Designing a minibinder against the fimbrial subunit StfF

The surface this binder covers is a long stretch of beta strands, offering backbone groups for hydrogen bonding and hydrophobic side chains to lie against. It belongs to StfF, a putative minor fimbrial subunit from Serratia.

Here is the target: MNQKFRAGMLLSAALILPQVVPAQAANMSFQGTLVRAPSCEINEGQTIDVNFGDRVGVSKVDGSNYLQTIDYHITCEPGATTLELGLRVVGAPTIFDGAALQTNVADLGIRLLQNGLPLQINQRVAIDPKNPPRLQAVPVKKMGVALPEGVFEVTATLLADYQ

And here is the starting minibinder, 84 residues long: MNRPRIPAKRGRPMYFLTFDMPAPPSAAAIARRTAFAEAFARENGATVRLRDEREEDGRFDLTFSLIANRPDLDLPAQTLTGPD

Predicted complex (target, then binder):
């Protein structure tokens, strides 16, 4: 306002117009553009079941017998080719094996493998959604113990996200 | 039961917040936009990180990522305005 009426002020010989700038910050604003980044889902949000069958021989649990492939797929929105996708299994690891999920049976765990190598529970690993790793699960037991007969349960969450 | 169940869940949403400004940017221009991004992230329950700085054709683009602290954050695509 004052620039118009103090008016000669600018340069305003006639017309130094109202307040502010070339650099005067009070009349300036900046804009930011907010967009959601692409995301990924595993199995369309459905639970993944791993079936070891009803006849797991407790004496045969050795970290090799009863190996099962975890059947999963990842679906990603387009446009994230420069972002790093991470995969993580969230759960309670056993005391004797950090790559094994603790079951309801104290000395029995379910070891996870990524492409044949142990996958540490709760640790994020970088993956390629176009070539997702093979995930496998295998029962393991604490060395030197005899497992009780019976059924076992374990729960974990599989997550995929960009960082 | 010998059937471990593995719920699959999406990770927390991520957003990009990009500011375009004349090149070369002043330190003050960067600081104001950084403070805005930090305040916006805090207000909406997100964690902010500087992601990228690009200069091309006399323009400078400053990009932050905002990672939701909770999985239920849902911000619309929008233009945000701050005092320069």
């Amino acid at each position: 306002m004052n620039q118009k009426f103090r008016a000669g002020m600018l340069l305003s010989a006639a017309l130094i117009l109202p307040q502010v700038v070339p650099a005067q910050a009070a009349n300036m604003s900046f804009q930011g553009t907010l967009v959601r980044a692409p995301s990924c889902e595993i199995n369309e949000g459905q639970t993944i079941d791993v079936n070891f069958g009803d006849r797991v021989g407790v004496s045969k649990v050795d970290g090799s017998n009863y190996l099962q492939t975890i059947d999963y797929h990842i679906t990603c929105e387009p446009g994230a080719t420069t972002l790093e996708l991470g995969l993580r299994v969230v759960g309670a690891p056993t005391i004797f094996d950090g790559a094994a999920l603790q079951t309801n049976v104290a000395d029995l765990g379910i070891r996870l493998l990524q492409n044949g190598l142990p996958l540490q529970i709760n640790q994020r690993v970088a993956i390629d959604p176009k070539n997702p790793p093979r995930l496998q699960a295998v029962p393991v037991k604490k060395m030197g113990v005899a497992l009780p007969e019976g059924v076992f349960e374990v729960t974990a969450t599989l997550l995929a996200d960009y960082q | 039961m010998n059937r471990p169940r593995i719920p699959a869940k999406r990770g927390r949403p991520m957003y990009f917040l990009t500011f375009d400004m004349p090149a070369p940017p002043s330190a003050a221009a960067i600081a104001r936009r950084t403070a805005f991004a930090e305040a916006f992230a805090r207000e909406n329950g997100a964690t902010v990180r500087l992601r990228d700085e690009r200069e091309e054709d006399g323009r400078f683009d400053l990009t932050f990522s905002l990672i939701a602290n909770r999985p239920d954050l849902d911000l619309p695509a929008q233009t945000l305005t701050g005092p320069d």

Nothing here is measured: the structures are predictions, and every binding outcome is computed from their interfaces.

Trial 1. We begin with Ala8Arg/Leu80Pro/Asp84Glu in the binder, and predicted binding is about the same. Position 8 gives up its contact with target Ile42, while Pro80 keeps the backbone hydrogen bond to target Gly32. Glu84 still lies against target Met28 but no longer bonds to its backbone, and binder Asn2 loses its hydrogen bonds. We keep the starting design.

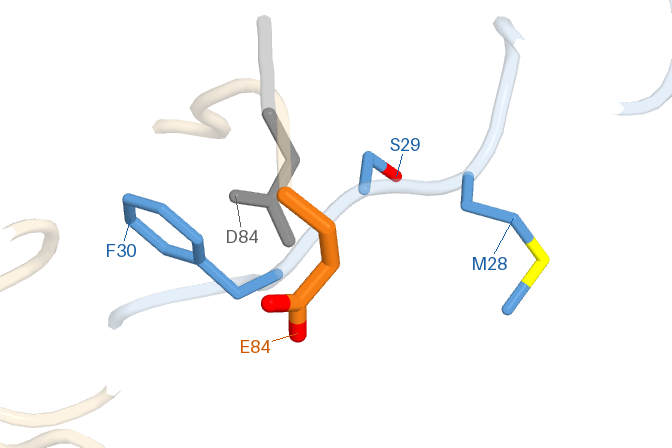
Asp84Glu beside target Met28, Ser29 and Phe30, with the old side chain gray, the new one orange and target residues blue. The close-ups each come from a single predicted structure, whose polar contacts are dashed; the text goes by what most predictions agree on, which may be fewer bonds.

Trial 2. Thr79Asp, in the binder's fifth strand, leaves the prediction essentially level. Aspartate keeps threonine's contact with target Gln31 and adds hydrogen bonds to target Gln31 and Thr33. Such bonds may only repay the cost of taking polar groups out of water. Threonine stays.

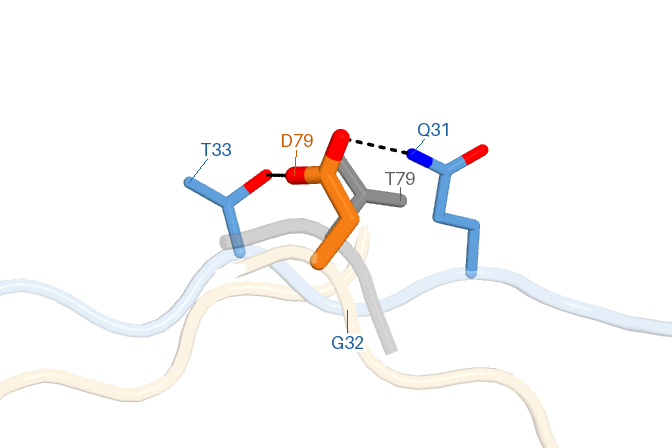
Thr79Asp with target Gln31, Gly32 and Thr33.

Trial 3. With Pro7Asn, in the first strand, predicted affinity rises. Proline makes a backbone hydrogen bond to target Leu158, and asparagine bonds to target Ala156 as well. Nearby, binder Arg5 pairs with the backbone of target Val154 and Ala156. Proline has no amide hydrogen to donate, so replacing it plausibly helps the strands zip together in this design. This becomes the best design so far.

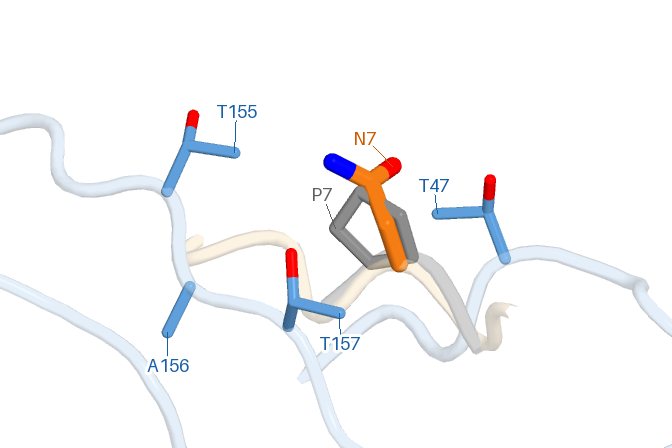
Pro7Asn with target Thr47, Thr155, Ala156 and Thr157.

Trial 4. Asn2Lys has a roughly neutral predicted effect. Asparagine, at the start of the first strand, hydrogen-bonds to the backbone of target Phe52, Gly53 and Phe152, whereas lysine simply rests against target Glu153. The contacts do not explain why that loss is tolerated. We retain Asn2.

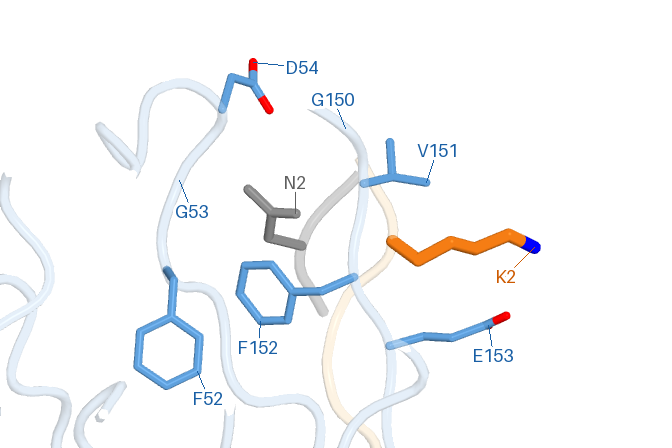
Asn2Lys near target Phe52, Gly53, Phe152 and Glu153.

Trial 5. Pro76Ala makes no real difference in silico and is set aside. Either residue at this loop position only grazes target Leu34, so there is probably little to gain or lose.

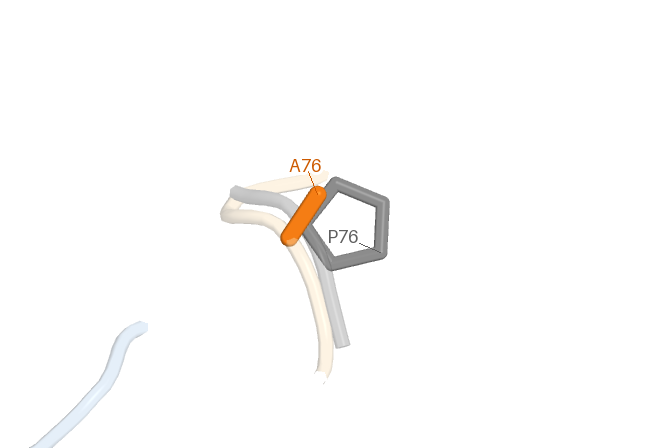
Pro76Ala, with no target residue near enough to be drawn.

Trial 6. After Phe40Leu, in the first helix, predicted affinity holds steady. The phenyl ring sits against target Leu34, which the smaller leucine hardly reaches. Binder Leu80 picks up contact with that same residue, perhaps compensating. Phe40 remains.

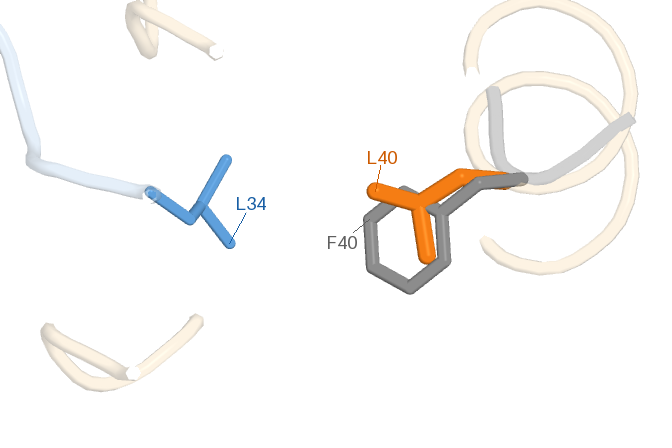
Phe40Leu beside target Leu34.

Trial 7. Arg12Gln comes out behind in the prediction. This loop arginine lies near target Arg88, so removing its charge might seem helpful. But it also makes a backbone hydrogen bond to target Asp161, and glutamine finds no lasting contact. Losing that anchor may outweigh any relief from repulsion, and we keep arginine.

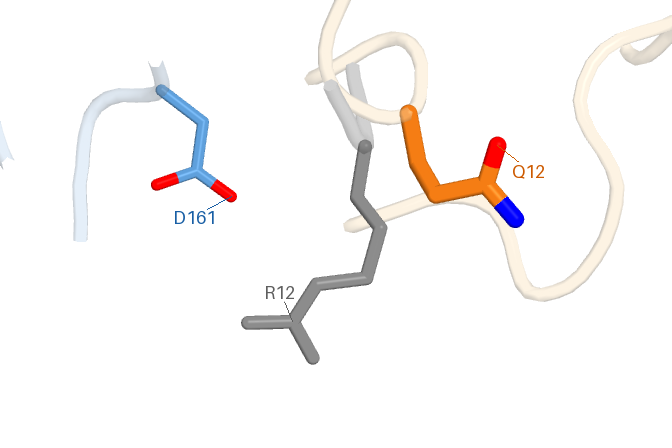
Arg12Gln beside target Asp161.

Trial 8. For Pro4Tyr/Met14Pro/Arg32Glu, the predicted effect is strongly negative. Tyr4 reaches further into a hydrophobic pocket, meeting target Leu101, Ile110 and Leu112, but loses proline's contacts with target Phe52 and Phe152. Pro14, in the second strand, keeps the backbone bond to target Ala37 and loses contact with target Gln163. Position 32 only brushes target Phe30 either way, while binder Asp84 loses its hold on the target. An oversized tyrosine or a proline straining its strand could be responsible, but we cannot separate the substitutions, and all are dropped.

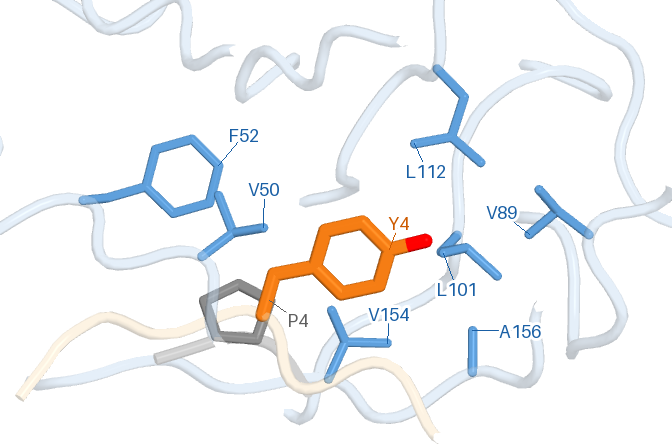
Pro4Tyr among target Val50, Phe52, Leu101, Leu112 and Val154.

Trial 9. Gly82Phe roughly ties with the best design so far in the prediction. The fifth strand keeps its backbone bond to target Phe30, and the new ring lies against target Phe30 and Gln31. Extra packing here apparently adds little, so glycine stays.

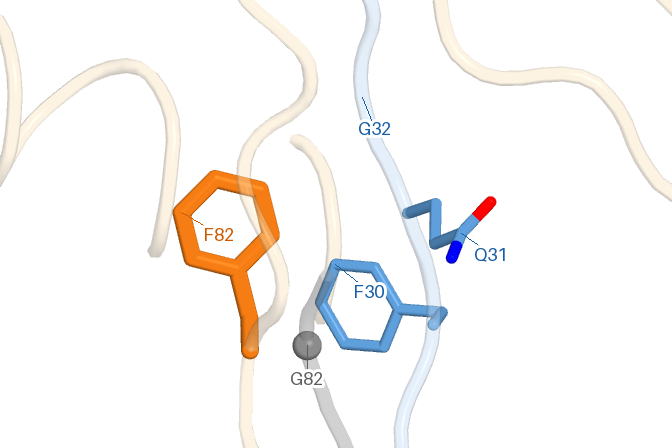
Gly82Phe with target Phe30, Gln31 and Gly32.

Trial 10. Pro4Ile/Arg33Ile/Gln78Phe outperforms the best design so far in silico. Ile4, a branched hydrophobic residue well suited to strands, keeps target Val50, Phe52 and Val154 and trades target Phe152 for Ile110. Next door, binder Arg3 gains backbone bonds to target Phe152 and Val154 and a salt bridge to target Glu153. In the helix, Ile33 touches target Phe30 as arginine did. Phe78 still contacts target Leu34 but loses the backbone bond to it. This trial alone cannot assign the credit, and we carry all three forward.

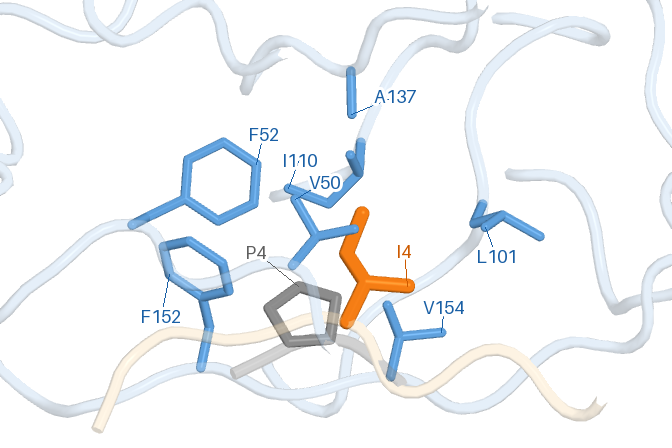
Pro4Ile among target Val50, Phe52, Ile110 and Val154.

Trial 11. Asn7Pro restores the original residue, and predicted binding is little changed. The backbone bond to target Ala156 disappears, the one to target Leu158 survives, and proline leans on target Thr155. With binder Arg3 now paired to the target, the strand may depend less on position 7 than it did earlier. We continue with Asn7.

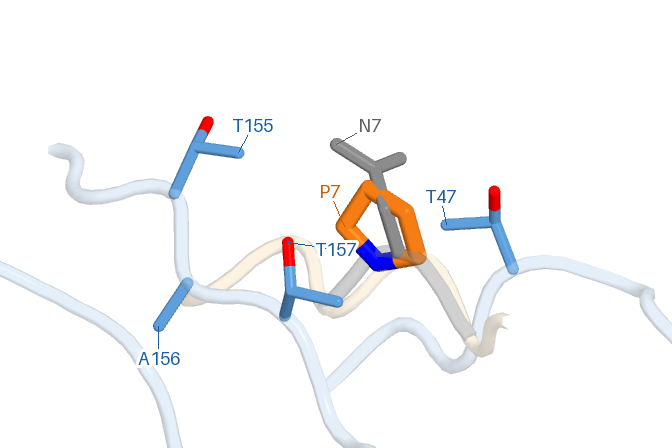
Asn7Pro with target Thr47, Thr155, Ala156 and Thr157.

Trial 12. With Tyr15Met, in the second strand, predicted affinity falls sharply. Tyrosine spans target Leu34, Val35 and Arg36. Methionine misses Val35, and binder Thr79 also loses contact with target Gln31. A broad, rigid ring probably covers this stretch better than a flexible chain, although the contact changes look modest for so large a fall. Tyrosine stays.

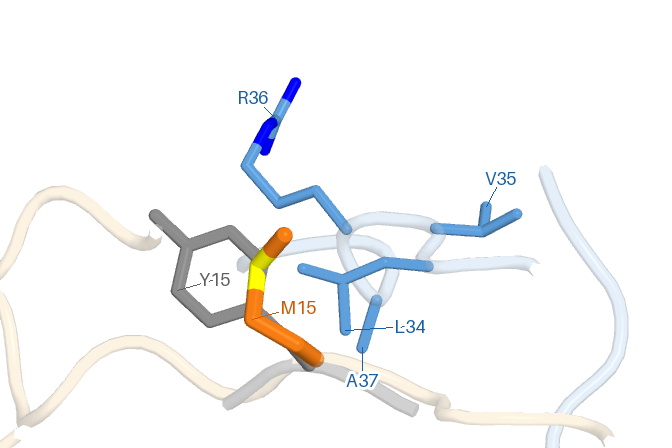
Tyr15Met with target Leu34, Val35, Arg36 and Ala37.

Trial 13. Phe78Gln, another reversal, comes out ahead in the prediction. Glutamine keeps the contact with target Leu34 and recovers the backbone bond to it, which may seat the fifth strand better, even though binder Asp20 loses a backbone bond to target Gln31. This suggests that the gain in trial 10 comes from Ile4, Ile33 or both. We adopt Gln78.

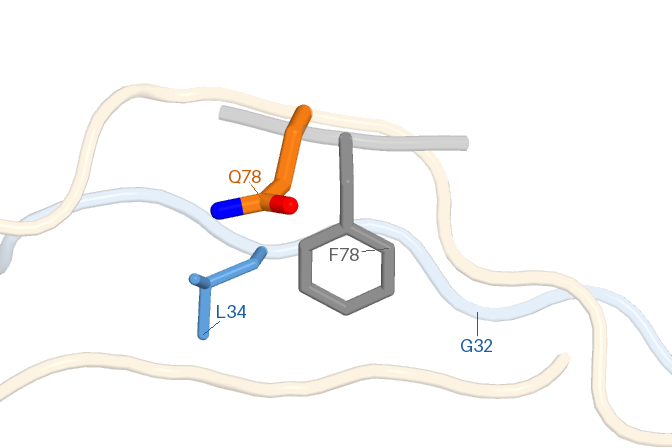
Phe78Gln beside target Gly32 and Leu34.

Trial 14. We return to Asn2Lys, and this time predicted binding is weaker. Lysine keeps the backbone bond to target Phe52 but exchanges asparagine's bonds to target Gly53 and Phe152 for one to target Gly150. The short amide may fit better in this version of the design, though the contacts leave the contrast with trial 4 unexplained. Asn2 is retained.

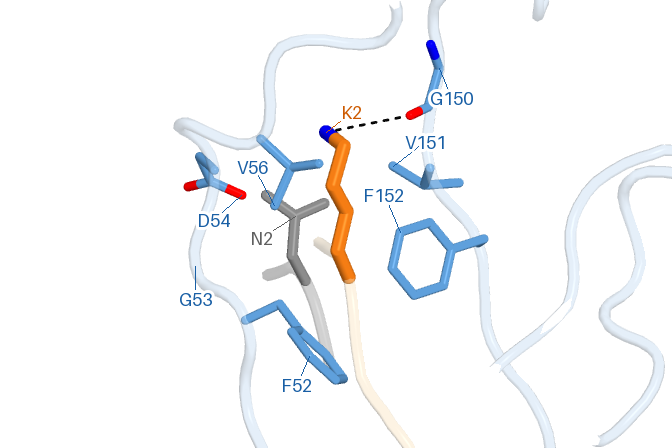
Asn2Lys near target Phe52, Gly53, Val56, Gly150 and Phe152.

Trial 15. Gly11Arg underperforms in silico. Glycine, in the loop between the first two strands, makes a backbone bond to target Ala160. Arginine loses it, lying instead against target Ser39, Asp161 and Tyr162 and bringing its positive charge near target Arg36. Both repulsion and the loss of glycine's flexibility could contribute, and glycine stays.

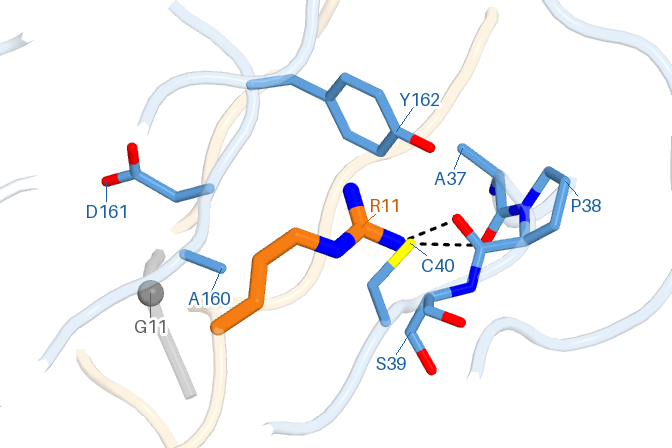
Gly11Arg near target Ser39, Ala160, Asp161 and Tyr162.

The best design overall is the one from trial 13, which differs from the start by Pro4Ile/Pro7Asn/Arg33Ile. Its predicted binding is far stronger than that of the starting design, and its interface is modelled with confidence.

Here is its sequence: MNRIRINAKRGRPMYFLTFDMPAPPSAAAIARITAFAEAFARENGATVRLRDEREEDGRFDLTFSLIANRPDLDLPAQTLTGPD

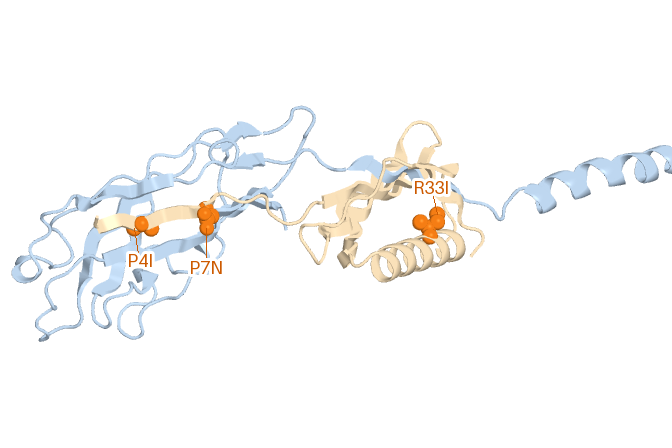
The final complex, with the target pale blue, the binder pale orange and the side chains that differ from the start as orange spheres.

So what does this target want? The predictions favor a binder that pairs backbone to backbone with it. Binder residues 2 to 9 run between the target strands around Val50 and Ala156, while the second and fifth strands engage the target from Phe30 to Ala37. In the first strand, they favor asparagine at positions 2 and 7, though how much either matters depends on the rest of the design. Isoleucines at position 4, in the hydrophobic pocket, and position 33, against target Phe30, are supported only as a pair. Elsewhere, the preferred choices are a flexible glycine at 11, arginine at 12, the tyrosine ring at 15 and glutamine at 78.

The predictions argue against trading that ring for methionine, placing arginine at 11 near target Arg36, or combining Tyr4 with Pro14 and Glu32. Added side-chain contacts at 79 and 82 bring no clear predicted gain, and at 11 and 78 the models prefer the residue that preserves the backbone hydrogen bond to a bulkier replacement.